# Fitting a helical minibinder to glutathione S-transferase

This site on an actinomycete glutathione S-transferase mixes two kinds of chemistry. A proline-rich loop and a small hydrophobic patch offer nonpolar surface, while charged and polar side chains lie close by. A binder has to cover the greasy parts without cutting the polar groups off from water or a bonding partner.

Target sequence: MTELLHLTEPGLWEAALAAGVYEGSTRGRTLAEEGFIHCSLPEQLEAVAALVYGDHPGPLVVLVIDTELVDVPIRYEAPAPGAPEYPHLYGPLPTSAVVEVRPWAAA

Starting binder, 82 residues: GHPLSEEELDEFYARGDRIALEVIEELGTRGKSYDEPEREFERRLAALGREMDMAEEQYDYIRRLMRTYVLMQYQLWKRANQ

Backbone model:
Amino acid sequence: MTELLHLTEPGLWEAALAAGVYEGSTRGRTLAEEGFIHCSLPEQLEAVAALVYGDHPGPLVVLVIDTELVDVPIRYEAPAPGAPEYPHLYGPLPTSAVVEVRPWAAA
Amino acid sequence: GHPLSEEELDEFYARGDRIALEVIEELGTRGKSYDEPEREFERRLAALGREMDMAEEQYDYIRRLMRTYVLMQYQLWKRANQ
């Protein structure tokens, strides 16, 4: 099983459970606005938490995604030359592809 | 518009990065959030894309990728100035 991780707000995940699909992306942006869901490899998560959510006051959760259950294209893309590549999901994430939800330890 | 060559993309990214830093420094303390710098960045980046006669699909693709980069630069700037 290859895991991808997605850091998000608990309220967005709760809404996704009711809908059957998750359509968030990076902080404050949706799949529709970005064109993809911004995800992380396990080794990238701490950096994303610091650089994207460092001033976020509320709780966060980590969605653990099984790539075998993802039915949309996955691309590994850098946000700019010289930056690390991040996994991006080009379509809605079915909640059934999320095999674990962990609290993120904000401090 | 046309797909930018590798050399043209290097210029676009270099100038785009300068726009991001300028916008963050000029507007970073004015709003309650990243919204105002983000809107101005997108406005100036769009003007650059038009100046360079950039294909619309290529511009939209790169702009969406650059959003995360600019947010990261904003967060770094905030920590350095707080």

The binder's third helix lies across the site, reaching the target's E77 to A80 loop, the L51 and V52 patch, and the charges of R29, E34 and D55. The first two helices add contacts at the edges.

All structures and binding effects here are computed rather than measured, and may be mistaken. Each variant is built on and compared with the parent, the best design so far, and its swaps are kept only if it becomes the new parent.

1. L71E+K78R is expected to reduce affinity. In the parent's third helix, L71 rests against target V52 and K78 forms a salt bridge with target D55. The variant cannot be placed reliably, so its contacts are unknown. Arginine preserves the positive charge, making glutamate beside a hydrophobic patch the likelier problem, though neither swap is tested alone.

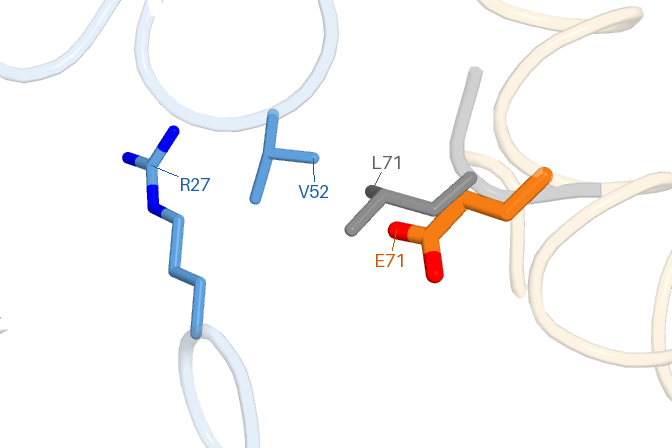
Binder swap L71E near target R27 and V52, with the old side chain gray, the new one orange and target residues blue. Only one of the repeated predictions is pictured each time, with dashes for its possible hydrogen bonds; only those that persist from model to model count as bonds in the text.

2. Y13I+R64M leaves predicted binding about the same, and the parent stays. The binder adopts a different pose: position 13, in the first helix, trades target P81 for R27, while position 64, in the third, leaves target E34 for P79 and H88. The new packing may roughly compensate for the old.

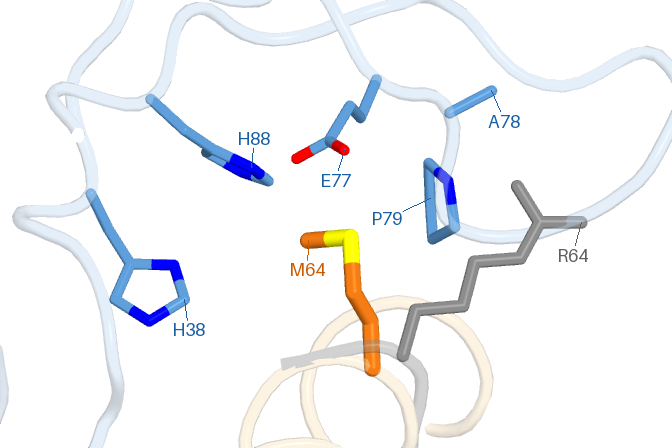
R64M with the old binder laid onto the new pose, near target H38, E77, P79 and H88.

3. E38Y+Y69W is a better predicted binder and becomes the parent. In the second helix, Y38 only grazes target R29, where glutamate made a salt bridge. In the third, W69 covers target P79 and A80 as tyrosine did. Binder Y34 gains contact with target R27, while binder L71 loses target V52. The broader ring might suit the loop, but these contacts do not clearly explain the gain.

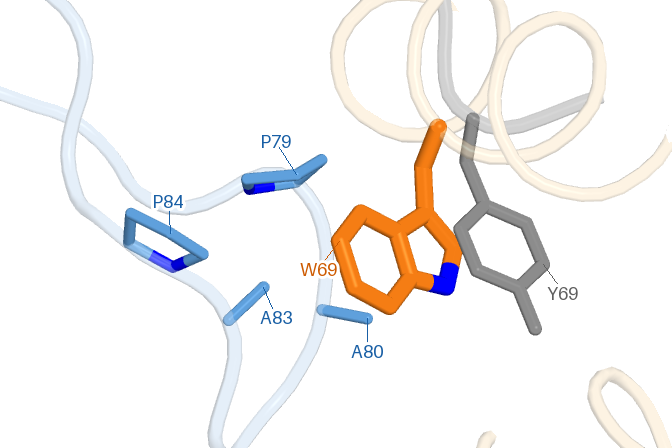
Y69W beside target P79, A80, A83 and P84.

4. R64K+L65V is predicted to destabilize the complex severely. In the parent, these third-helix neighbors both touch the target, R64 at E34 and L65 at F36, E77 and P79. No dependable pose emerges for the variant. Both swaps look conservative, but valine has less reach than leucine and favors helices less, which could loosen this packing.

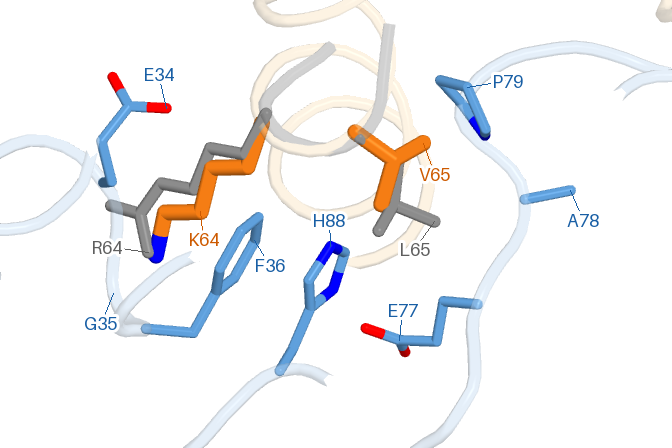
L65V and R64K among target E34, F36, E77 and P79.

5. R67E+W69I is predicted to impair binding. The parent's R67 pairs with target E34 despite lying near the positive R29, and its W69 covers target P79 and A80. The new geometry is uncertain. Glutamate could repel E34, and isoleucine lacks a flat face to lay against proline, so either swap could contribute.

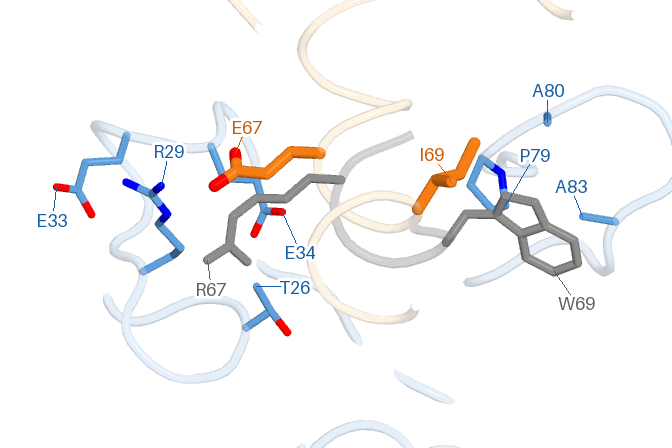
R67E and W69I with target R29, E34, P79 and A80.

6. L65Y is a much poorer predicted binder, and here a single swap is responsible. Leucine fits against target F36, E77 and P79, whereas the tyrosine variant finds no convincing placement. A rigid ring tipped with a hydroxyl is probably too bulky or too polar for that space.

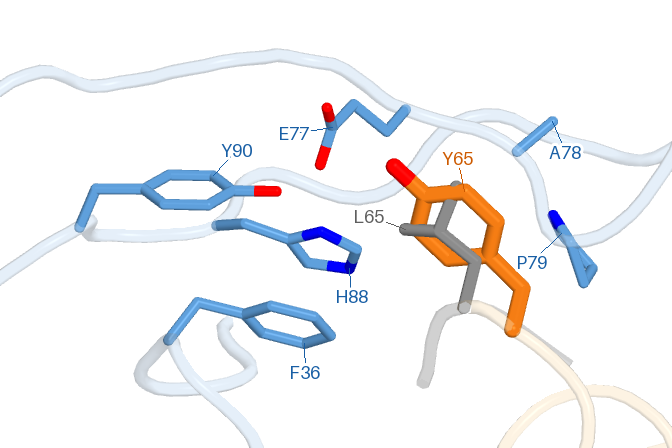
L65Y near target F36, E77, P79, H88 and Y90.

7. I62L+M72F+L76A is expected to reduce affinity. Along the parent's third helix, I62 has no lasting target contact, M72 nestles against target V48, L51 and V52, and L76 also meets L51. The variant's contacts are unresolved. Phenylalanine may fit the patch less easily than flexible methionine, and alanine would cover less of it, but the effects cannot be separated.

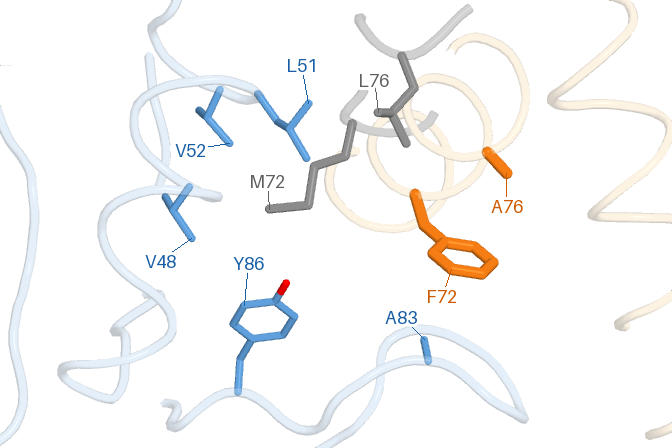
M72F and L76A, with the variant laid onto the parent's pose, near target V48, L51, V52 and Y86.

8. Y13I+R79V is predicted to impair binding greatly. The parent's Y13 leans on target P81, while R79, late in the third helix, merely brushes target A50 and L51. The variant has no trustworthy pose. Losing the ring against proline may matter, although Y13I is tolerated in variant 2, with another partner swap and a different pose.

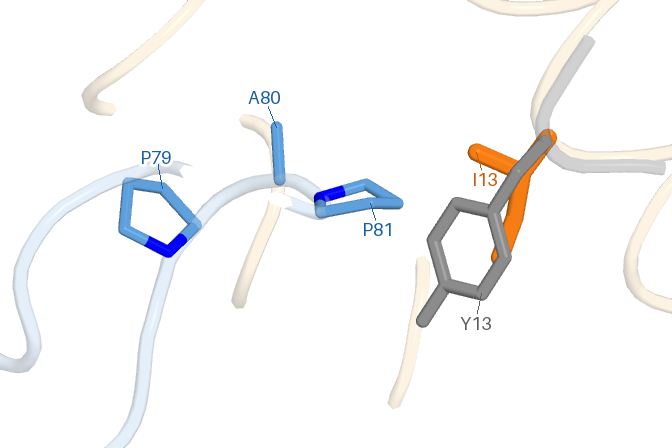
Y13I beside target P79, A80 and P81.

9. D17M is expected to enhance affinity and is carried forward. Aspartate at this first-helix position makes no consistent target contact, but methionine reaches target A80. Binder L71 also regains target V52, while binder Y34 loses target R27. A flexible, nonpolar chain plausibly suits the alanine and proline loop better than a short, charged one.

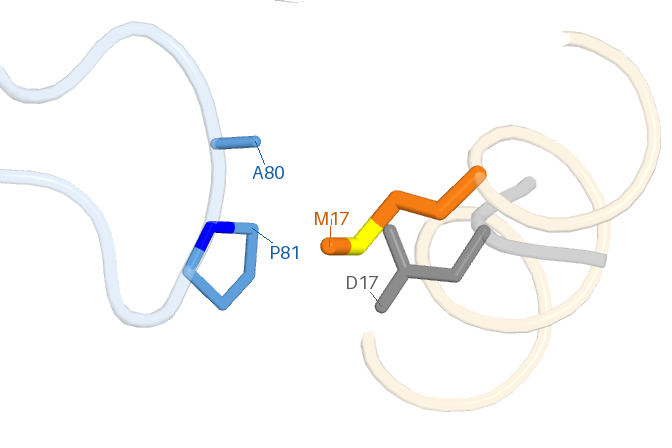
D17M next to target A80 and P81.

10. W69V+Q75T is a far poorer predicted binder. In the parent, W69 lies over target P79 and A80, and Q75 touches target L51 while hydrogen bonding to D55. Where the variant sits is unclear. Both replacements are shorter and branch near the backbone, so they may fall short of those partners and weaken the third helix.

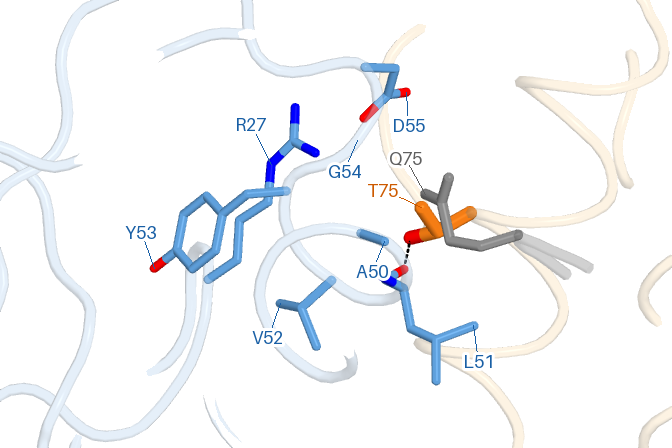
Q75T near target A50, L51, V52 and D55.

11. Y61H+R79W has little effect on predicted affinity and is not kept. In the third helix, H61 retains tyrosine's hydrogen bond to target E77 but not its packing. W79 gives up arginine's faint contact with target A50, and binder Q75 loses its bond to target D55. The lost contacts appear dispensable in this setting.

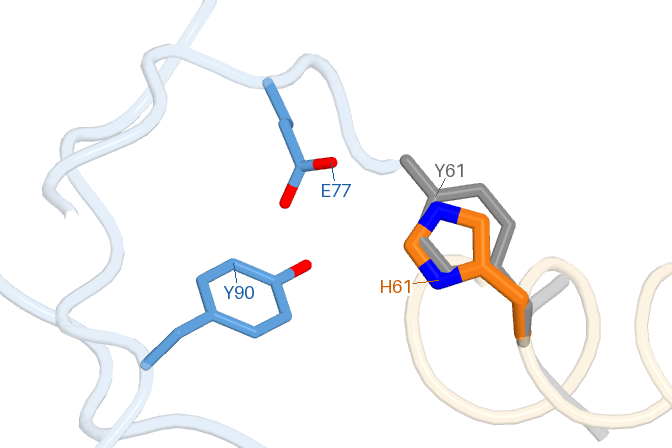
Y61H beside target E77 and Y90.

12. M17D+Y34L is predicted to destabilize the complex strongly. Restoring aspartate removes the packing on target A80, undoing the favorable swap of variant 9. Neither tyrosine nor leucine at binder position 34, in the second helix, holds a steady contact here, so any added cost may arise within the binder's own fold.

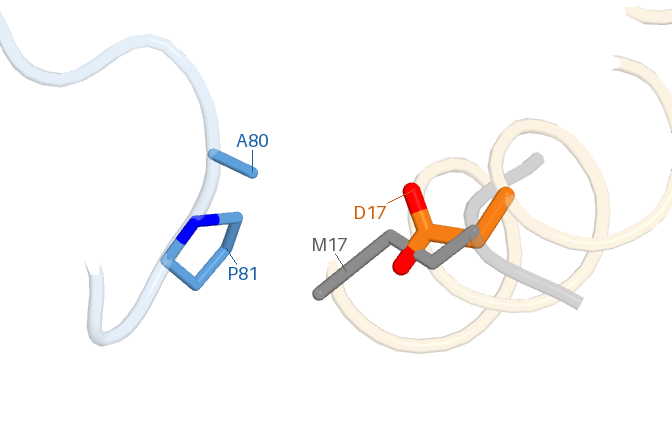
M17D next to target A80 and P81.

13. Y34F+W69Y is predicted to improve binding, giving a new parent. Binder position 34 sheds its hydroxyl and stays off the interface, while Y69 meets target P79 and A80 just as tryptophan did. Binder T68 loses contact with target H38. The contacts leave the gain unexplained, but the larger ring at 69 seems unnecessary.

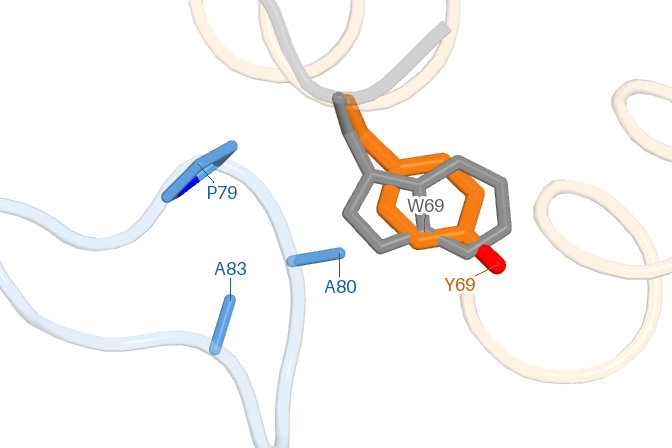
W69Y beside target P79, A80 and A83.

14. L65V is expected to reduce affinity sharply. The parent's leucine touches target F36 and E77, whereas valine keeps only F36. This isolates one of the swaps in variant 4. Taken with the tyrosine result, it suggests a space closely matched to leucine's length and shape.

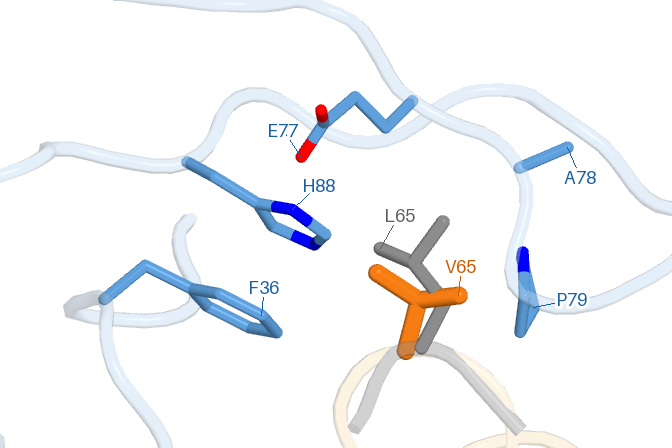
L65V among target F36, E77, P79 and H88.

15. L65Y+L71W+M72V is a much poorer predicted binder. In the parent, L65 meets target F36 and E77, L71 meets target V52, and M72 meets target L51 and Y86. No reliable arrangement is found after the swaps. L65Y is already costly alone in an earlier parent, so little can be inferred about the other two.

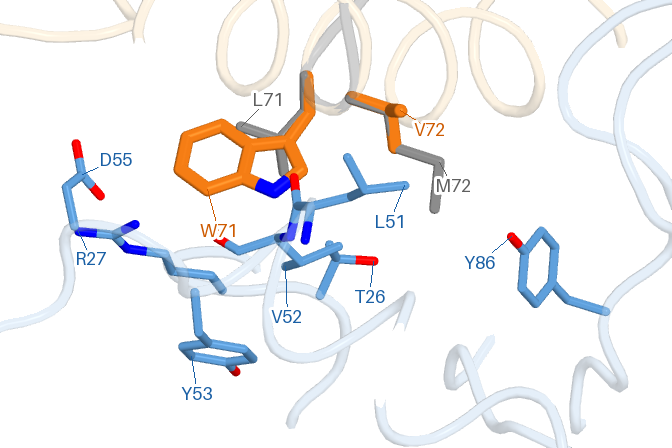
L71W and M72V, with the variant laid onto the parent's pose, near target L51, V52 and Y86.

16. P37I+Y38R+T68R is predicted to stabilize the complex, and all three swaps are kept. Where T68 touched only target P79, R68 keeps that contact, lies against target H38 and hydrogen bonds to T26 and H38. In the second helix, I37, like the proline, has no steady target contact, and R38 sits near the like charge of target R29. Other contacts shift: binder R64, L65 and R67 gain target G35, P79 and the E33 backbone, respectively, while R67 loses its packing on R29, L71 leaves V52 and Q75 loses its bond to D55. The long, polar reach of R68 is a plausible cause, but no variant isolates it.

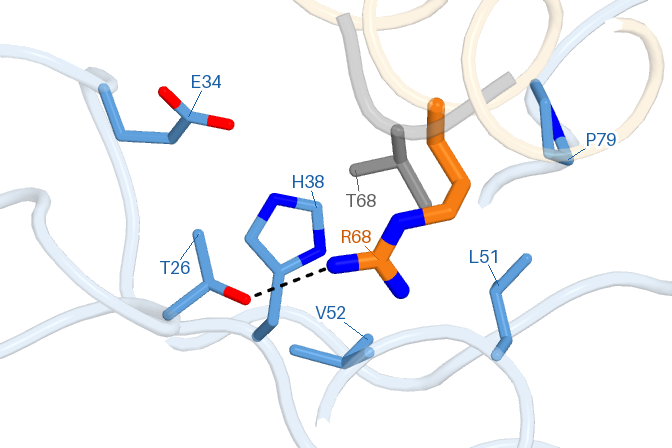
T68R among target T26, E34, H38 and P79.

Variant 16 is the best design overall and a far better predicted binder than the start, from which it differs by D17M+Y34F+P37I+E38R+T68R.

Final binder: GHPLSEEELDEFYARGMRIALEVIEELGTRGKSFDEIRREFERRLAALGREMDMAEEQYDYIRRLMRRYVLMQYQLWKRANQ

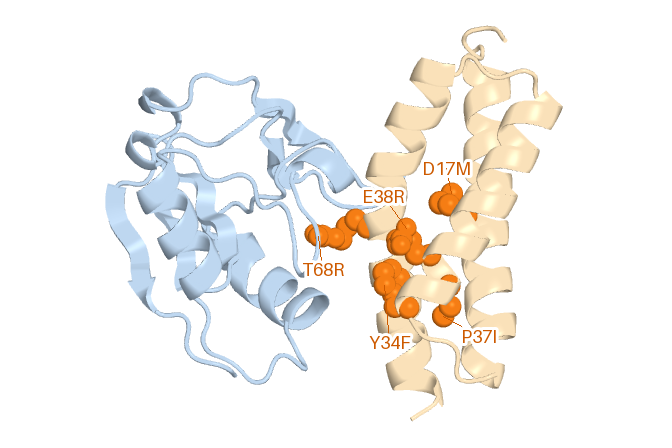
The whole final complex, with the target pale blue, the binder pale orange and side chains that differ from the start as orange spheres.

The predictions favor an interface carried by the binder's third helix. The clearest preference is leucine at 65, against target F36, E77 and P79. Evidence from combined swaps also supports an aromatic ring at 69 over target P79 and A80, and leucine at 71 and methionine at 72 on the L51 patch. Among polar groups, the favored design has a hydrogen-bonding ring at 61 for target E77, arginine at 67 for E34, arginine at 68 for T26 and H38, and glutamine at 75 for the L51 backbone.

In the first helix, the predictions favor keeping Y13 against target P81 and using methionine rather than aspartate at 17, although its A80 contact is not evident in the final model. They argue most firmly against valine or tyrosine at 65. More tentatively, they disfavor glutamate at 67 or 71 and short, branched side chains at 69 or 75.